An aspartate midway along an acidic helix marked the centre of the binding site on the target, a bacterial ClpX-type ZB domain-containing protein. The binder was an antibody Fv, numbered here sequentially along each chain.

Target sequence: MKSREEVVEEMQKVVAQMKIDDINDNPDSENEYFQCDACGQDACLAGSIQYGHYRLCNDCVLLAEVGFELKQLNNIEELIDKMEDKRLEADCEFLRRQESSQKN

Starting design: VH: QITLKESGPTLVKPTQTLTLTCTFSGFSENNANPSISWIRQPPGKALEWLALILSNDFVPNNPSLKSRLTVTKDTSKNQVVLTMTNMDPVDTATYYCARKGPGGRFDYWGQGTLVTVSS VL: DIQMTQSPSSLSTSVGDRVTITCRASQGINNYLAWYQQKPGKAPKLLIYEASGLQSGVASRFSGSGSGTDFTFTISSLQPEDVATYFCQQGYSFPLTFGQGTKLEIK

Backbone model:
């Protein structure tokens, strides 16, 4: 059985090559942008994948494909929900630290 | 098969503390710790979001109710508990718990429990 | 805070008619918009998620569209069981907020 590190390394190569292949096939894809449904960042279409209703940027495709390979995700909605929760927590922690700092 | 159910008192006197429990079941192993929100609805009025405990255990509250709300989780019983202090007749409402999903949607709801705040 | 404003506040129409309800957000919410149906004495039921996704088990006559600030909910052919109040809700930022509701009745 492959280790998590081995799965991540292999998938990094596959997903990075997919982006290169997309640019070679359609150079405009590097300059066409969308908002990633998982991380919320603007990203180019090159290396992106549509998972049902959601489109993920190349970086989030890596997270999804590793999660599927390791059987840590049953579907893409689980990843999107987890990433949304992380962003929401980070935003709230930033505001909470600012508020605490100003009180002192 | 996924279910949520609110439990707690239906009558509370002004100034008392309300404690409500949401018991959830039927979530898969990968989602055994769902994000649970408390939402209320005064009779004939709009829904008001109160608080949320996220799957990573962070607890954002509605700032309009800031210091009155506490949300905790009892993982051994699959329960999320809302505590709301200094109850007033304007807090009379049906209280729901609901599961937060992607995009901030609420895809599963409890049946709700009416809480009346009166002398 | 992001305010959600629905239009109209109430609507009375006939079985078989097309129903359109709009929802406007005071700030951009991307597609983080859900639509709910609520019947008297019942909890809300999710119909549409992320502006246009149809929730599992929901009839195909229900649909949604829009992004950013302007959103539309449509019932293509009104049925008697669709008598209810309909709410939009943004899930983009805290506090999460709901529209005031649209009460739908049959003539």
């Amino acid at each position: 059985m492959k280790s998590r590190e081995e799965v991540v390394e292999e998938m990094q190569k596959v997903v990075a090559q997919m982006k290169i292949d997309d640019i070679n096939d359609n150079p405009d894809s590097e300059n066409e942008y969308f908002q990633c449904d998982a991380c919320g960042q603007d990203a180019c279409l090159a290396g992106s994948i549509q998972y049902g209703h959601y489109r993920l940027c190349n970086d989030c495709v890596l997270l999804a494909e590793v999660g599927f390979e390791l059987k840590q995700l049953n579907n893409i909605e689980e990843l999107i929900d987890k990433m949304e929760d992380k962003r929401l927590e980070a935003d709230c922690e930033f505001l909470r630290r600012q508020e605490s700092s100003q009180k002192n | 098969q996924i279910t949520l159910k609110e439990s707690g008192p239906t009558l509370v006197k002004p100034t008392q503390t309300l404690t409500l429990t949401c018991t959830f079941s039927g979530f898969s192993e990968n989602n055994a710790n769902p994000s649970i929100s408390w939402i209320r609805q005064p009779p004939g009025k709009a829904l008001e979001w109160l608080a949320l405990i996220l799957s990573n255990d962070f607890v954002p509250n509605n700032p309009s109710l800031k210091s009155r709300l506490t949300v905790t989780k009892d993982t051994s019983k699959n329960q999320v508990v809302l505590t709301m202090t200094n109850m007033d007749p304007v807090d009379t409402a049906t209280y729901y718990c609901a599961r937060k999903g992607p995009g901030g949607r609420f895809d599963y709801w409890g049946q709700g429990t009416l809480v009346t705040v009166s002398s | 805070d992001i305010q959600m404003t629905q239009s109209p506040s109430s609507l009375s129409t006939s079985v078989g008619d097309r129903v359109t309800i709009t929802c406007r957000a005071s700030q951009g919410i991307n597609n983080y918009l859900a639509w709910y149906q609520q019947k008297p004495g019942k909890a809300p039921k999710l119909l549409i998620y992320e502006a246009s996704g149809l929730q599992s088990g929901v009839a195909s006559r229900f649909s949604g569209s829009g992004s950013g600030t302007d959103f539309t909910f449509t019932i293509s052919s009104l049925q008697p069981e669709d008598v209810a109040t309909y709410f939009c809700q943004q899930g983009y930022s805290f506090p999460l907020t709901f529209g005031q509701g649209t009460k739908l009745e049959i003539k």

In the starting design, that aspartate, target D85, met residues from all three heavy-chain CDRs, while the light chain touched the flanks of the site. All structures, and all judgements of stronger, weaker or unchanged binding, were computed rather than measured.

## Heavy-chain P102N

The first mutant placed asparagine in CDR-H3, where proline had rested against target E77, I80 and D81. Relative to the starting design, P102N was predicted to be detrimental to binding. The asparagine could not be placed reliably, but proline's rigid ring may have held the loop against the helix.

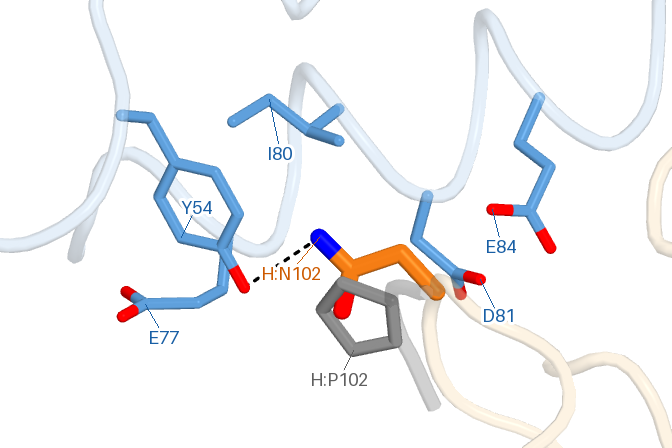
Heavy-chain P102N near target E77, I80 and D81, with the old side chain gray, the new one orange and target residues blue. The close-ups each come from a single predicted structure, whose polar contacts are dashed; only those that persist from model to model count as bonds in the text.

## Heavy-chain F58K

Lysine replaced a CDR-H2 phenylalanine that lay against target E89 and C92. With F58K, recognition of the target was expected to deteriorate sharply. No dependable pose emerged; a flexible, charged chain was presumably a poor substitute for an aromatic face, even beside a glutamate.

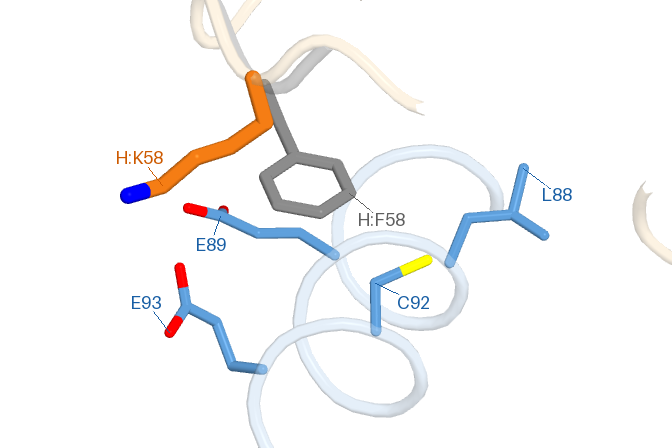
Heavy-chain F58K, overlaid on the earlier pose, near target E89 and C92.

## Heavy-chain N30Y

In CDR-H1, tyrosine replaced an asparagine hydrogen-bonded to target N74. The predicted affinity of N30Y stayed near that of the running best, and the replacement was not kept. Tyrosine touched target Q72, L73, E78, L79 and K82, with a backbone hydrogen bond to K82. Heavy-chain S28 gained a bond to target E78 while light-chain Y32 lost its bond to target R87, so gains and losses may have cancelled.

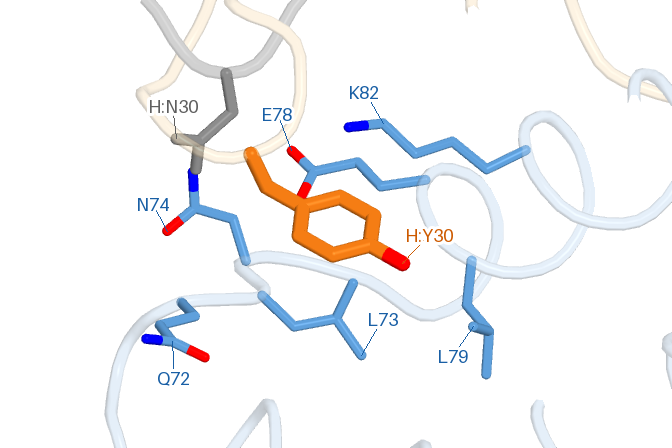
Heavy-chain N30Y among target Q72, L73, N74, E78, L79 and K82.

## Heavy-chain S55R

This mutant exchanged a CDR-H2 serine, hydrogen-bonded to target D85, for arginine. Introducing S55R lowered the predicted affinity. Its contacts were uncertain, but arginine's bulk may have outweighed its attraction to the aspartate.

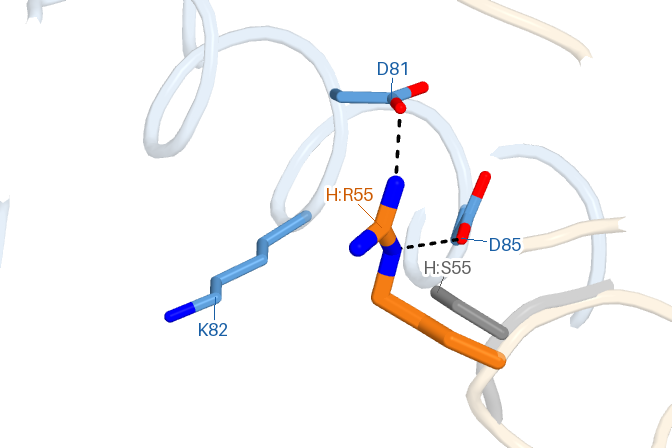
Heavy-chain S55R near target D81, K82 and D85.

## Heavy-chain L54K

The adjacent leucine, which pressed against target D85, became lysine. The computed affinity of L54K showed a steep decline from the running best. No trustworthy pose was obtained. Burying a lysine here may have cost more than pairing with the aspartate could repay.

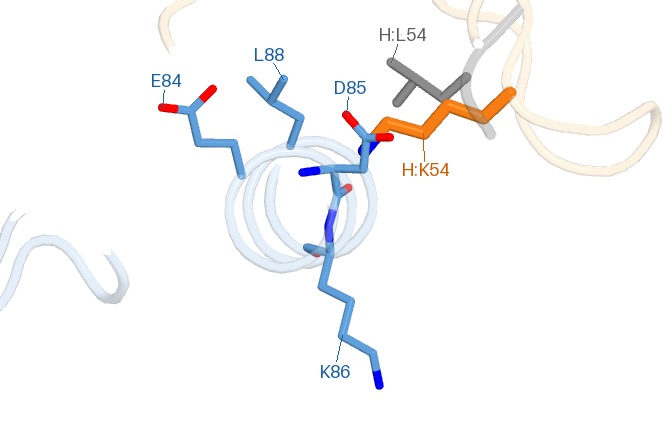
Heavy-chain L54K, overlaid on the earlier pose, near target D85 and L88.

## Heavy-chain G103R

Arginine replaced a CDR-H3 glycine whose backbone hydrogen-bonded to target E84. G103R was predicted to benefit binding and became the running best. Arginine kept that bond, lay along target E84, formed salt bridges with target D37 and E84, and bonded to the D37 backbone. These additions apparently outweighed the nearby positive charge of target R87 and the loss of light-chain contacts from Y32 to target R87 and from F94 to target C92.

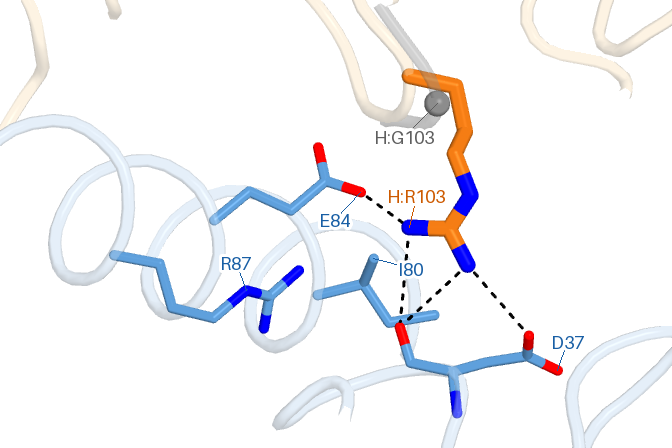
Heavy-chain G103R with target D37, E84 and R87.

## Heavy-chain N30T

Threonine replaced the CDR-H1 asparagine, which in the running best touched target Q72 and bonded to the backbone of target K71. With N30T, recognition was expected to improve, and the replacement was carried forward. Threonine nestled against target Q72, L73 and N74, hydrogen-bonded to N74 and E78, and reached target K82 through a backbone bond. Light-chain F94 also regained target C92. A compact side chain bearing a hydroxyl seemed to suit this junction of loop and helix.

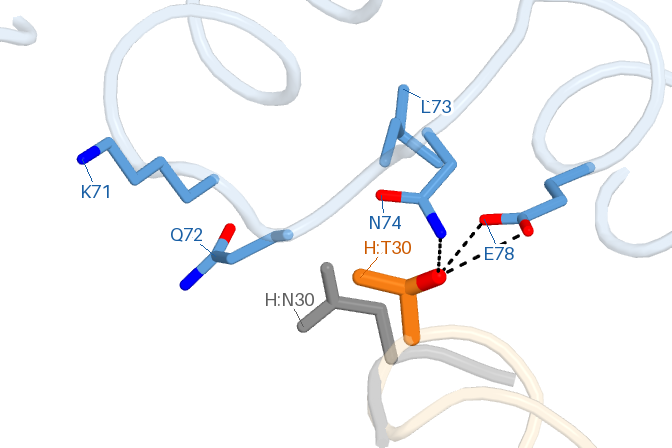
Heavy-chain N30T among target K71, Q72, L73, N74 and E78.

## Light-chain F94Y

This replacement added a hydroxyl to the CDR-L3 phenylalanine that contacted target L88 and C92. F94Y roughly retained the predicted affinity of the running best and was not adopted. Tyrosine touched only L88, and heavy-chain R103 no longer lay along target E84, suggesting that neither lost contact was decisive.

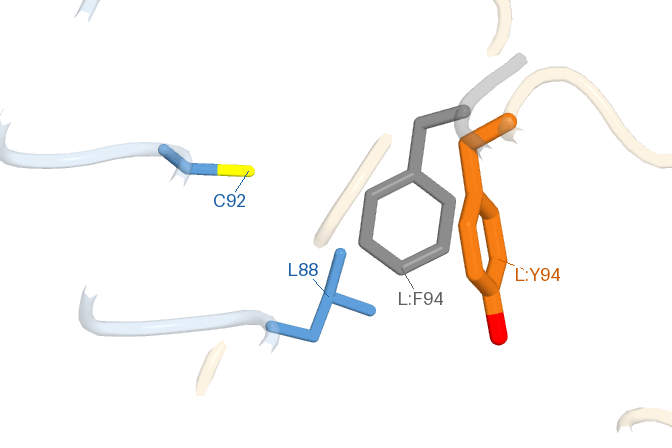
Light-chain F94Y beside target L88 and C92.

## Heavy-chain S35H

Histidine replaced a CDR-H1 serine hydrogen-bonded to target D85. Introducing S35H greatly lowered the modelled affinity. Histidine still bonded to D85 and also touched target D81, but heavy-chain T30 lost its bonds to target N74 and K82, and heavy-chain S55 its backbone bond to D85. The larger ring probably disturbed the seating of the surrounding loops.

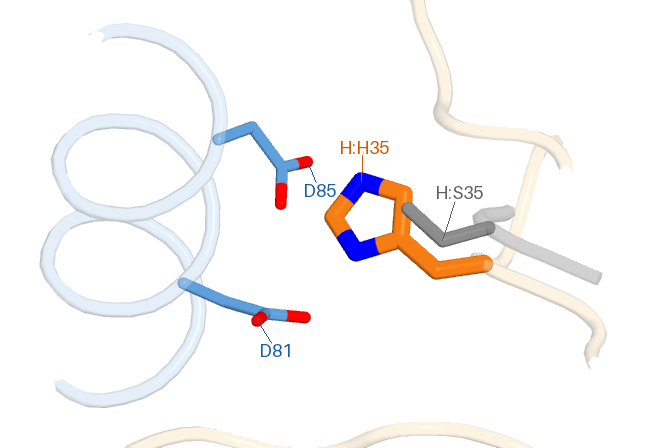
Heavy-chain S35H beside target D81 and D85.

## Heavy-chain R105G

This mutant removed the CDR-H3 side chain that formed a salt bridge with target E77. The computed affinity of R105G fell far below the running best. Glycine made no lasting target contact, and heavy-chain S28, T30 and N56 lost hydrogen bonds. New contacts elsewhere with target Y54, R87 and L88 apparently could not offset these losses, and glycine may also have loosened the loop.

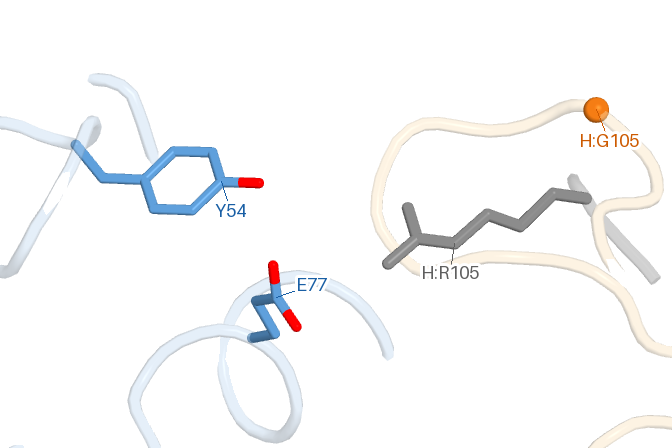
Heavy-chain R105G near target Y54 and E77.

## Heavy-chain K100R

Arginine replaced the CDR-H3 lysine that formed salt bridges with target D81 and D85. K100R was predicted to be strongly detrimental to binding. Arginine paired with target E84 and D85 instead, abandoning D81. Since the charge was conserved, its exact placement or the size of the group carrying it probably mattered.

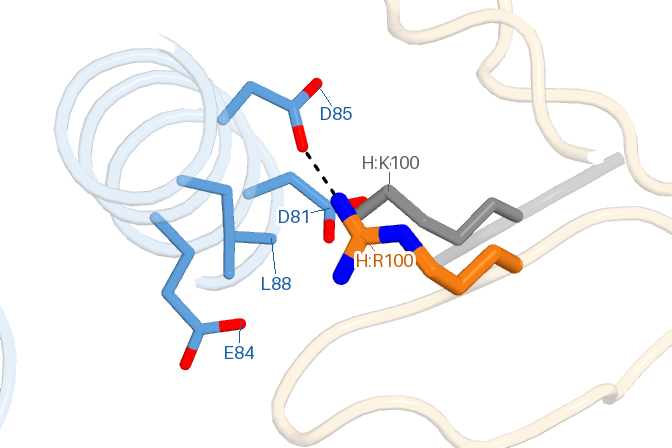
Heavy-chain K100R with target D81, E84 and D85.

## Light-chain Y49L

A framework tyrosine resting on target H53 became leucine. With Y49L, recognition was expected to continue essentially unaltered, and the running best stood. Leucine found no stable partner on the target, implying that the tyrosine's contact contributed little.

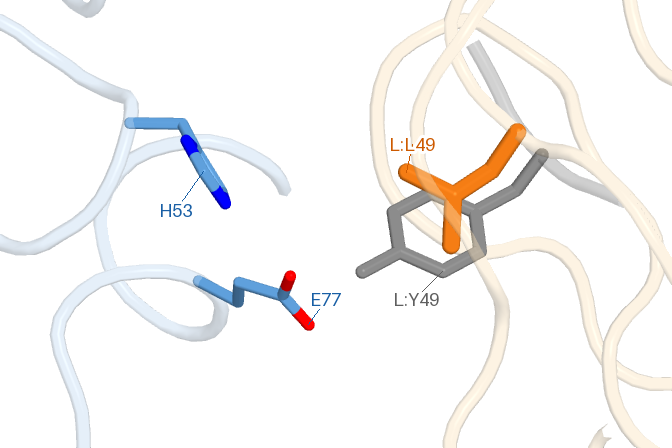
Light-chain Y49L near target H53 and E77.

## Heavy-chain R105N

The CDR-H3 arginine paired with target E77 was next exchanged for asparagine. Predicted affinity for R105N was diminished versus the running best. Like glycine, asparagine held no persistent target contact, consistent with a need for a long, positive side chain to reach the glutamate.

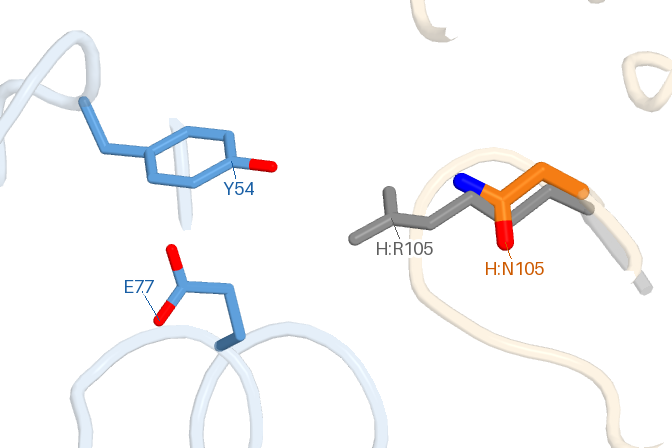
Heavy-chain R105N near target Y54 and E77.

## Heavy-chain R103E

Glutamate replaced the CDR-H3 arginine that bridged target D37 and E84 close to target R87. Introducing R103E lowered the predicted affinity severely. The backbone bond to E84 survived, but the arginine's salt bridges vanished and a negative charge now sat beside E84. Lost attraction and added repulsion likely explained the fall, although heavy-chain K100 gained a salt bridge to that same target residue.

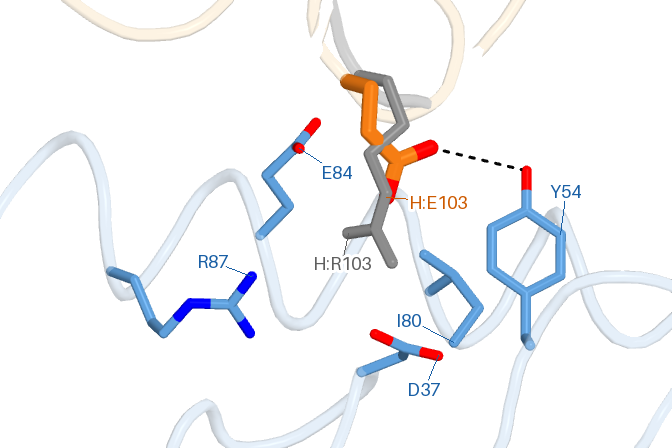
Heavy-chain R103E with target D37, E84 and R87.

## Heavy-chain T30V

Valine put a methyl in place of the hydroxyl of the CDR-H1 threonine, which had bonded to target N74 and E78. The computed affinity of T30V showed a large decline from the running best. Valine kept only the contact with target Q72 and the backbone bond to target K82. Given the similar shapes of the two residues, the hydroxyl probably accounted for threonine's advantage.

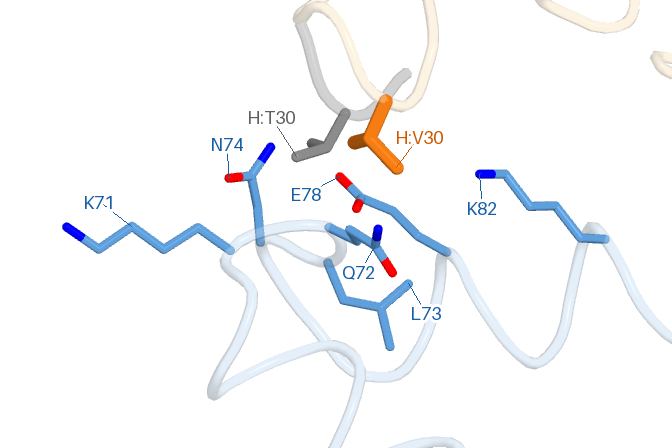
Heavy-chain T30V among target Q72, N74, E78 and K82.

## Light-chain G53Y

Tyrosine replaced a CDR-L2 glycine that had no consistent contact with the target. G53Y was predicted to be beneficial relative to the running best and was kept. The new ring lay against target H53, plausibly extending the interface through contact between aromatic side chains.

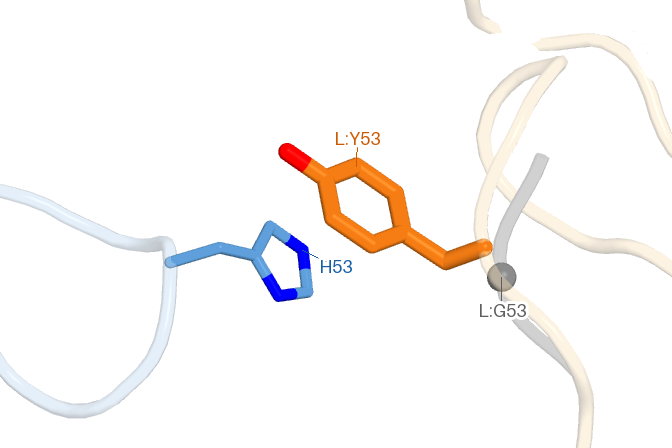
Light-chain G53Y beside target H53.

## What the predictions favored

The best design overall combined heavy-chain N30T+G103R with light-chain G53Y. It was predicted to bind far better than the start, and its interface was modelled with confidence.

Final design: VH: QITLKESGPTLVKPTQTLTLTCTFSGFSETNANPSISWIRQPPGKALEWLALILSNDFVPNNPSLKSRLTVTKDTSKNQVVLTMTNMDPVDTATYYCARKGPRGRFDYWGQGTLVTVSS VL: DIQMTQSPSSLSTSVGDRVTITCRASQGINNYLAWYQQKPGKAPKLLIYEASYLQSGVASRFSGSGSGTDFTFTISSLQPEDVATYFCQQGYSFPLTFGQGTKLEIK

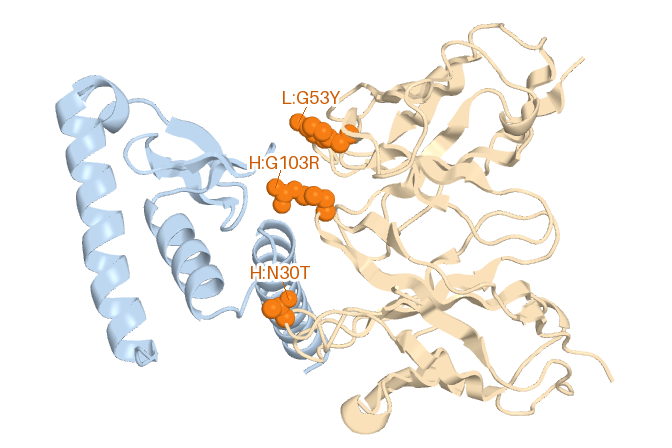
The final complex, with the target pale blue, the binder pale orange and side chains that differ from the start as orange spheres.

The predictions favored precisely placed positive charge in heavy-chain CDR-H3: K100 between target D81 and D85, R103 between target D37 and E84, and R105 at target E77, with heavy-chain P102 against the helix. Around target D85 they preferred small hydroxyl side chains at heavy-chain 35 and 55 and leucine at 54. At the edges they favored heavy-chain T30 bonding to target N74 and E78, and aromatic rings at heavy-chain 58, against target E89 and C92, and light-chain 53, against target H53. Light-chain 49 and 94 each tolerated the one replacement tried.

The target's acidity did not make every positive charge welcome. In the heavy chain, the predictions argued against lysine at 54 or 58, arginine at 55 or 100, and a bulky ring at 35. They also disfavored a negative charge at 103 and giving up the proline at 102, the arginine at 105 or the hydroxyl at 30.